Target, the CRISPR system Cms protein Csm2 from Negativicutes: MMLEENKIVDRAQQVMGNLSRKGQMVTTSQIRKFLTAVNTVTEKVNAYKLEKTDEYDTLPVELQAQIKYLKVKLAYQIGRNRSKWGNPVEDFEKEAGLISLIDGIKSSTKEYEKFAHYIEALVAFHKFYGGKD

Starting antibody Fv (numbered sequentially along each chain; H: heavy, L: light, target residues unprefixed): VH: DVQLQESGPSLVKPSQTLSLTCSVTGDSIKNLLLSWIRKFPGNRLEYMGYVNKDGNTAYNPSLKSRISITRDTSKNQYYLDLNSVTTEDTATYYCANNDDGYWGQGTLVTVSA VL: DIVLTQSPATLSVTPGNSVSLSCRASQSIWNNLHWYQQKSHESPRLLIKYATYRESGIPSRFSGSGSGTDFTLSINSVETEDFGMYFCQQDNFQSFTFGGGTKLEIK

Co-folded model of the target and the binder:
């Protein structure tokens, strides 16, 4: 699944609205380490872009690996939040399609930037729909 | 495993209220998204509404003036009330937690004079 | 209102052959599309959640694909127990809706 630039915000709003309506909202503390990891990768991508004056849509292999590692961070949070009563982190991941989106970035700087904007919008609408810390 | 069982009348007269009970075992209904779905003659499915884990409801707009879904967490049951029924409400009614794929066996309700 | 259109209405297949069932949404529902099987005299059985995630206990011959408006349920090497009705269902908007169904029958 790939994000269109003009639909990122609409999708993020739908995701958080759906989770809120279903009573399946994740807390900020349940995904904080994943969000921190995303922010760290975003800073590195931004630094890479500023360091090069050429037109680069291809991320270096090191950043590609760090983007893939975001799945590890998310899988860890899913695993640690599993209980017999449910898994809000897993519900969030599936509703938002995060693993599929991360896989779709591959080496593309533009796809990573769309993903980062999507994460930012998800955090905003989490707050908007009354998500708890 | 969660199990759901529908109970209630199999025959209701037009203009009356159809009332069904779903009894749930295997989990507390406070932890479940709980739905009512019906299947008309001819195999058409209609989602009627739900009650979520927070106790909030949402209803199919075509039914919103006639439908009520409530729950009793002490009995681990939830309920469907459908007011002012007509023969077009004849269907098999299912209770379900369809996020986890658990459905009741269904109960046929006939609306007939 | 989100309308889900399933095609074909009936699909006749010889066991051992593969089939694909289509579900189209009237507007984008992203990945909020789920597939159910209902055999005669049984309750619906959830097969696939979120377009592609096969539920526990569902045979690997079932797979789902698609996103947005166009979705496909594929059954590789149909078995005799697979005949019955197949429904798609969406839960991305305020009113959840079902498609009209596809009947899978023996050729």

Nothing was tested at the bench; all structures and effects on binding are a model's predictions.

The first candidate, L:Tyr50→Pro in CDR-L2, was much less likely to bind than the starting design, by the model. The tyrosine had rested against Lys94 and Glu95 and hydrogen-bonded to Glu95; with proline, the antibody could not be placed reliably. Losing the ring and hydroxyl probably mattered, and proline may also have distorted the loop.

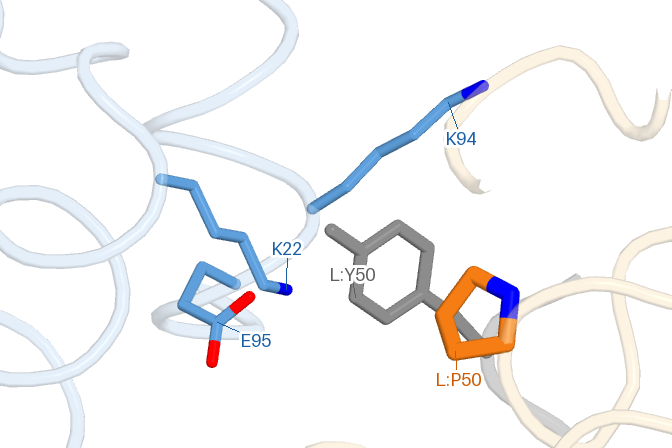
L:Tyr50→Pro near Lys22, Lys94 and Glu95, with the old side chain gray, the new one orange and target residues blue. Throughout, dashed lines are the polar contacts of just the one model drawn; the discussion ignores those that don't recur across predictions.

Next came H:Tyr50→His, L:Asn92→Leu and L:Phe93→Tyr, which made predicted binding far less likely. H:Tyr50 in CDR-H2 had lain against Arg21, while in CDR-L3, L:Asn92 had hydrogen-bonded to Gln14 and Asn18 and L:Phe93 had only grazed the target. Leucine's side chain cannot form those bonds, but no dependable complex emerged and no single substitution could be blamed.

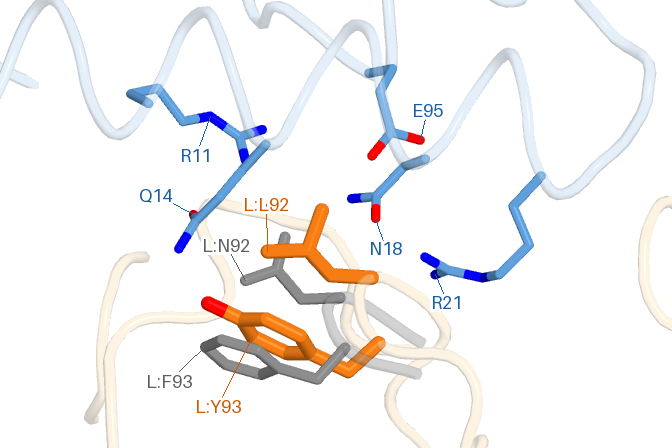
L:Asn92→Leu and L:Phe93→Tyr, overlaid on the earlier pose, near Gln14, Asn18 and Arg21.

With H:Asn31→Leu and H:Asn52→Trp, the model judged binding much less likely. H:Asn31 in CDR-H1 had touched Trp85, and H:Asn52 in CDR-H2 had hydrogen-bonded to the Arg21 backbone while resting on Lys22. The candidate's placement was uncertain; tryptophan may have been too bulky so close to the target backbone.

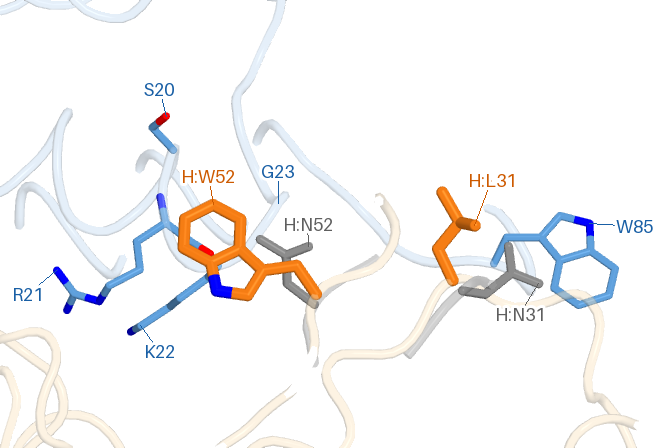
H:Asn52→Trp and H:Asn31→Leu, overlaid on the earlier pose, near Arg21, Lys22 and Trp85.

A candidate combining H:Leu33→Val, H:Tyr50→Val and L:Asn31→Phe was predicted to be far less likely to bind. The original residues had, respectively, contacted Lys22, contacted Arg21 and hydrogen-bonded to the Lys94 backbone. The valines have less reach and phenylalanine lacks a polar group, plausible costs that could not be checked without a trustworthy structure.

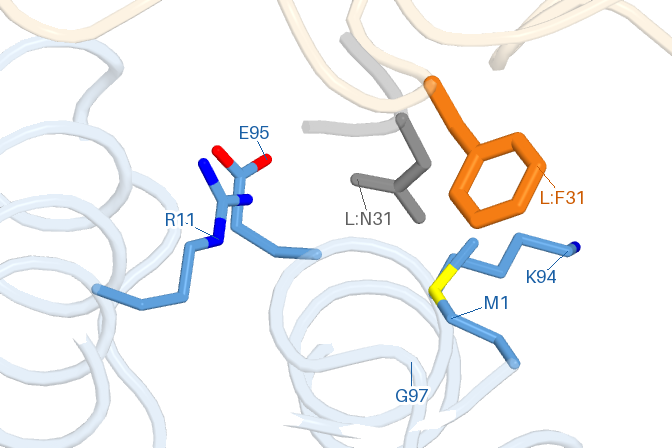
L:Asn31→Phe near Arg11, Lys94 and Glu95.

Pairing H:Asn52→Val with L:Phe93→Glu lowered the modelled likelihood of binding. Valine still touched Lys22 but lost the hydrogen bond to the Arg21 backbone, and L:Asp91 stopped packing against Lys22. The glutamate, like the phenylalanine, only brushed the target, so the lost bond was a plausible cause, though neither substitution was tried alone.

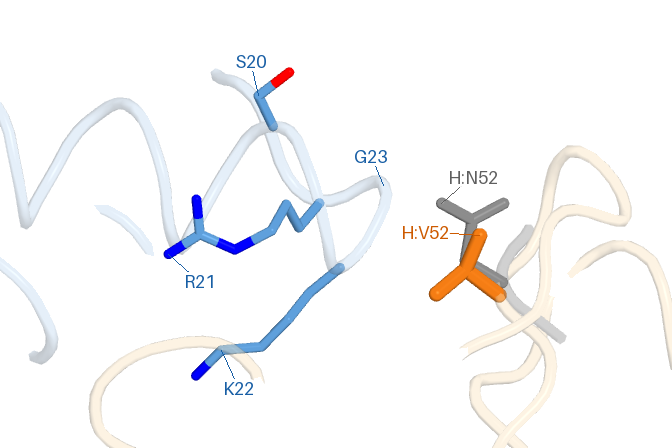
H:Asn52→Val beside Ser20, Arg21, Lys22 and Gly23.

L:Asn32→Asp, in CDR-L1, left the antibody much less likely to bind, by the model. Asparagine had hydrogen-bonded to Glu95; aspartate instead put a negative charge beside that carboxylate, and L:Asn92 lost its bond to Asn18. The aspartate gained a salt bridge to Arg11, and H:Tyr50 a hydrogen bond to the Arg21 backbone, but these apparently could not offset the repulsion and lost bonds.

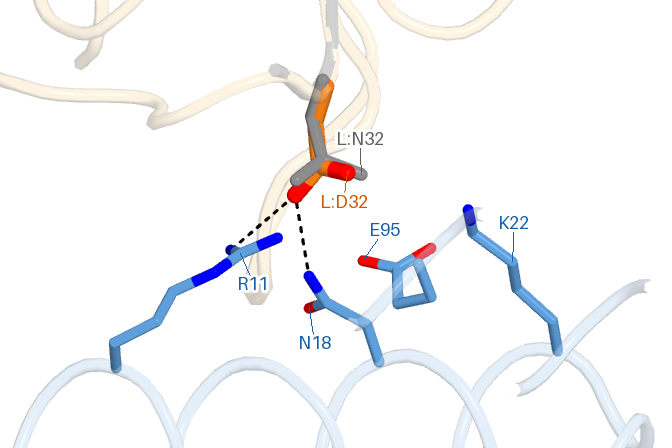
L:Asn32→Asp among Arg11, Asn18, Lys22 and Glu95.

After H:Tyr50→Gly and H:Asp99→Pro, binding was predicted to be less likely. The tyrosine's contact with Arg21 disappeared, as did the CDR-H3 aspartate's hydrogen bond to Gln24, and neither replacement engaged the target steadily. H:Asn31 also stopped packing against Trp85, and H:Asn52 against Lys22, suggesting a wider disturbance of the heavy chain's fit.

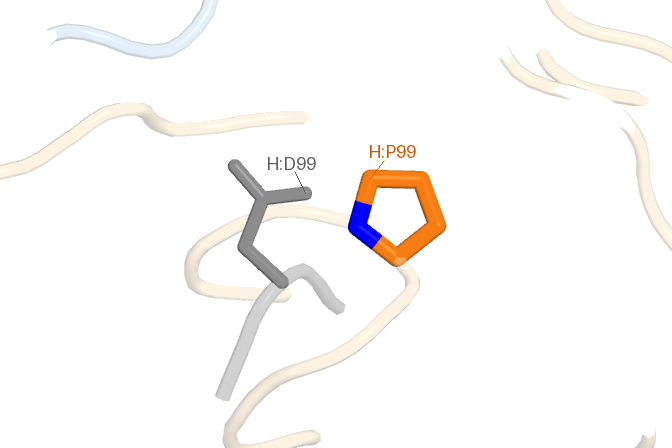
H:Asp99→Pro, with the earlier binder overlaid on the new pose and no target residue near enough to draw.

Together, H:Asn31→His, H:Leu33→Lys and L:Asn92→Pro made binding far less likely in the model, which found no reliable placement. Lysine brought a positive charge where leucine had lain against Lys22, proline could not supply asparagine's bonds to Gln14 and Asn18, and histidine altered the partner of Trp85. Any of these could have contributed.

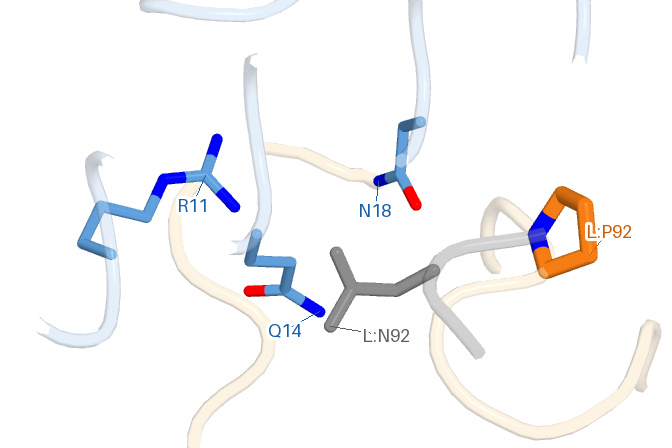
L:Asn92→Pro near Arg11, Gln14 and Asn18.

On its own, H:Tyr50→Val gave a candidate that the model rated less likely to bind. Valine scarcely reached Arg21, H:Asn52 lost its packing against Lys22, and H:Asp99 lost its bond to Gln24. The large ring may therefore have helped position neighbouring contacts as well as making its own. The starting design was still the running best.

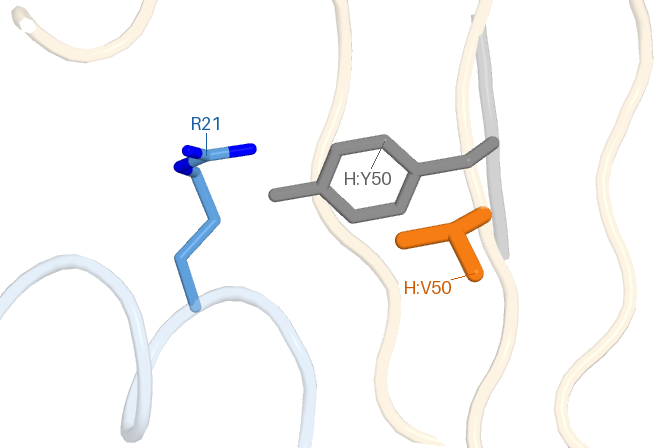
H:Tyr50→Val near Arg21.

With L:Gln94→Glu in CDR-L3, the antibody was more likely to bind, by the model. Glutamine had only skimmed Arg21, whereas glutamate settled against it. A negative charge probably suited the arginine, although no salt bridge was seen. This candidate became the running best.

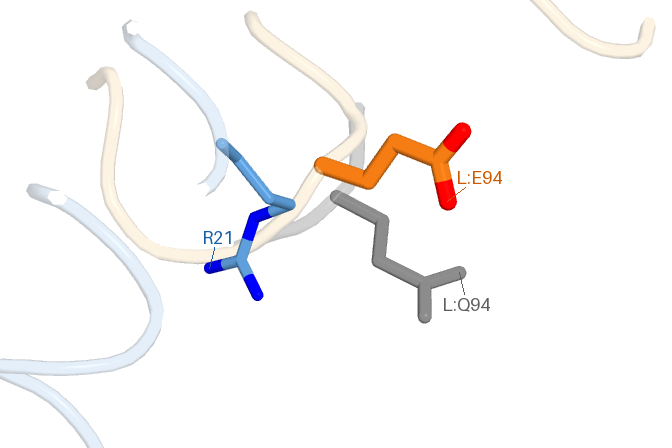
L:Gln94→Glu beside Arg21.

Adding H:Ala58→Tyr and L:Phe96→Trp raised the predicted likelihood of binding. In CDR-H2, tyrosine reached Arg21 where alanine had made no lasting contact, and in CDR-L3, tryptophan lay against Lys22, which phenylalanine had merely grazed. H:Asn52 gained contact with Gly23, while L:Asn92 stopped packing against Gln14. The larger side chains may have filled space around the two long basic residues, though their separate effects were unknown. Both were carried forward.

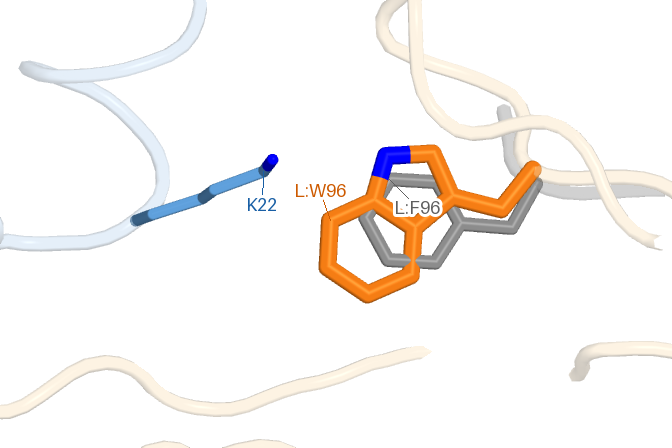
L:Phe96→Trp beside Lys22.

The candidate with H:Asn31→Arg and H:Leu33→Phe was less likely to bind than the running best, by the model. Arginine gave up the Trp85 contact, while phenylalanine kept Lys22 and added Gln24. Hydrogen bonds appeared from H:Tyr50 to the Arg21 backbone and from L:Tyr53 to Glu93, but packing was lost between H:Asn52 and Gly23, H:Tyr58 and Arg21, and L:Asp91 and Lys22. The losses seemed to outweigh the gains.

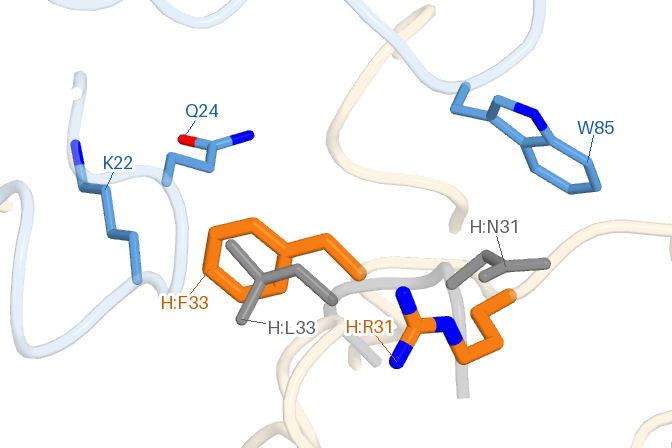
H:Leu33→Phe and H:Asn31→Arg near Lys22, Gln24 and Trp85.

L:Asn31→Arg, L:Asn32→Arg and L:Trp96→Leu made modelled binding much less likely. L:Arg31 lost the bond to the Lys94 backbone, and leucine lost Lys22. L:Arg32 touched Asn18 and formed a salt bridge with Glu95, but sat near the like-charged Arg21. The antibody shifted, bringing H:Tyr50 against Arg21 and H:Lys53 to Lys22 and Gln24, while H:Leu33 left Lys22, H:Asn52 left Gly23 and H:Tyr58 left Arg21. With both charges nearby on the target, the L:Asn32 site probably suited a neutral residue.

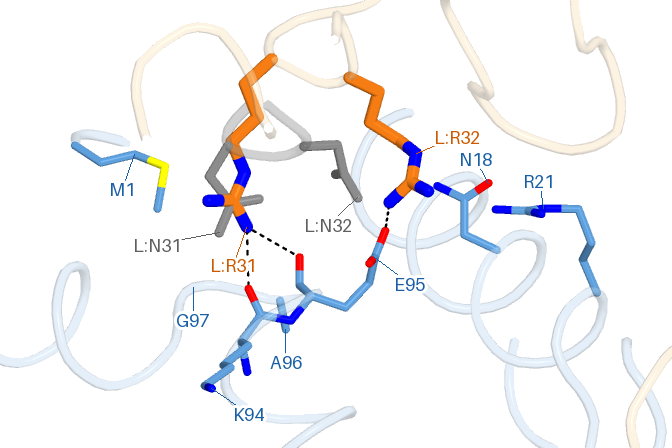
L:Asn32→Arg and L:Asn31→Arg near Asn18, Arg21, Lys94 and Glu95.

For H:Asn31→Tyr, H:Asn56→Asp and L:Phe93→Ser, the model found binding more likely. Tyrosine kept the Trp85 contact, neither the old nor the new CDR-H2 residue engaged the target steadily, and serine, like phenylalanine, only brushed Gln14, Asn18 and Arg21. Next door, L:Asn92 regained its packing against Gln14 and bonded to it through its own backbone. An aromatic partner for Trp85 or extra room in CDR-L3 may have helped, but the contacts did not settle which. All three joined the running best.

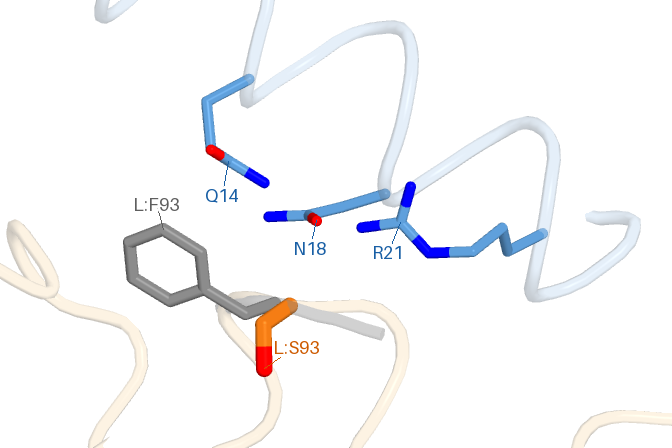
L:Phe93→Ser near Gln14, Asn18 and Arg21.

Combining H:Asp54→Glu, L:Asn31→Ser and L:Tyr53→Lys left the antibody about as likely to bind, by the model. Glutamate lost a faint contact with Gly23, serine lost the bond to the Lys94 backbone, and lysine rested against Lys94 as tyrosine had. That bond may have been dispensable, or its loss offset. The running best was unchanged.

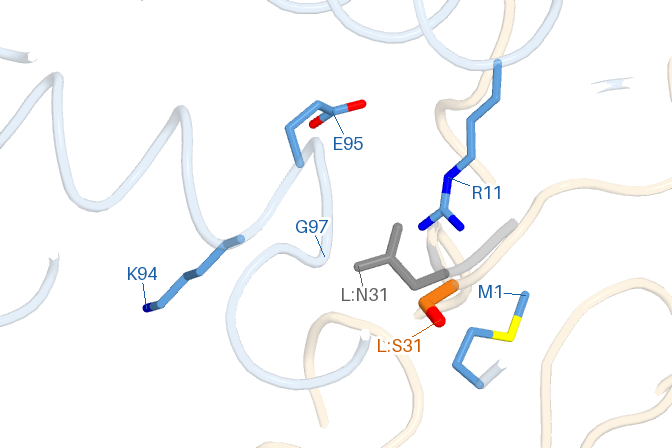
L:Asn31→Ser near Arg11, Lys94 and Glu95.

The best design overall carried H:Asn31→Tyr, H:Asn56→Asp, H:Ala58→Tyr, L:Phe93→Ser, L:Gln94→Glu and L:Phe96→Trp. The model rated it far more likely to bind than the starting design and was confident of its interface.

Final antibody Fv: VH: DVQLQESGPSLVKPSQTLSLTCSVTGDSIKYLLLSWIRKFPGNRLEYMGYVNKDGDTYYNPSLKSRISITRDTSKNQYYLDLNSVTTEDTATYYCANNDDGYWGQGTLVTVSA VL: DIVLTQSPATLSVTPGNSVSLSCRASQSIWNNLHWYQQKSHESPRLLIKYATYRESGIPSRFSGSGSGTDFTLSINSVETEDFGMYFCQQDNSESWTFGGGTKLEIK

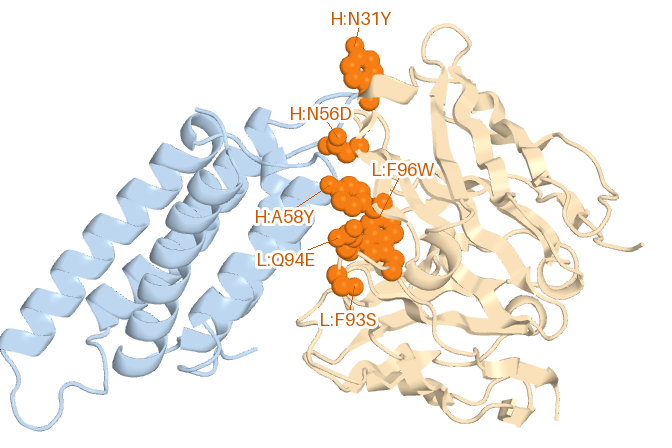
The final complex, with the target pale blue, the antibody pale orange and side chains that differ from the start as orange spheres.

The predictions favored surrounding Arg21 and Lys22 with large nonpolar surfaces and acidic groups: H:Tyr58 and L:Glu94 at the arginine, and H:Leu33, L:Trp96 and the salt-bridging L:Asp91 at the lysine. They also favored neutral hydrogen-bonding side chains, with H:Asn52 at the Arg21 backbone, L:Asn32 at Glu95 and L:Asn92 at Gln14 and Asn18. Aromatic rings covered other patches, L:Tyr50 at Lys94 and Glu95, L:Trp30 at Lys7 and Arg11, and H:Tyr31 at Trp85. Single substitutions argued against shrinking H:Tyr50, replacing L:Tyr50 with proline or making L:Asn32 acidic. Less certainly, combined ones argued against a positive charge at that last site and against hydrophobic replacements for H:Asn52 or L:Asn92.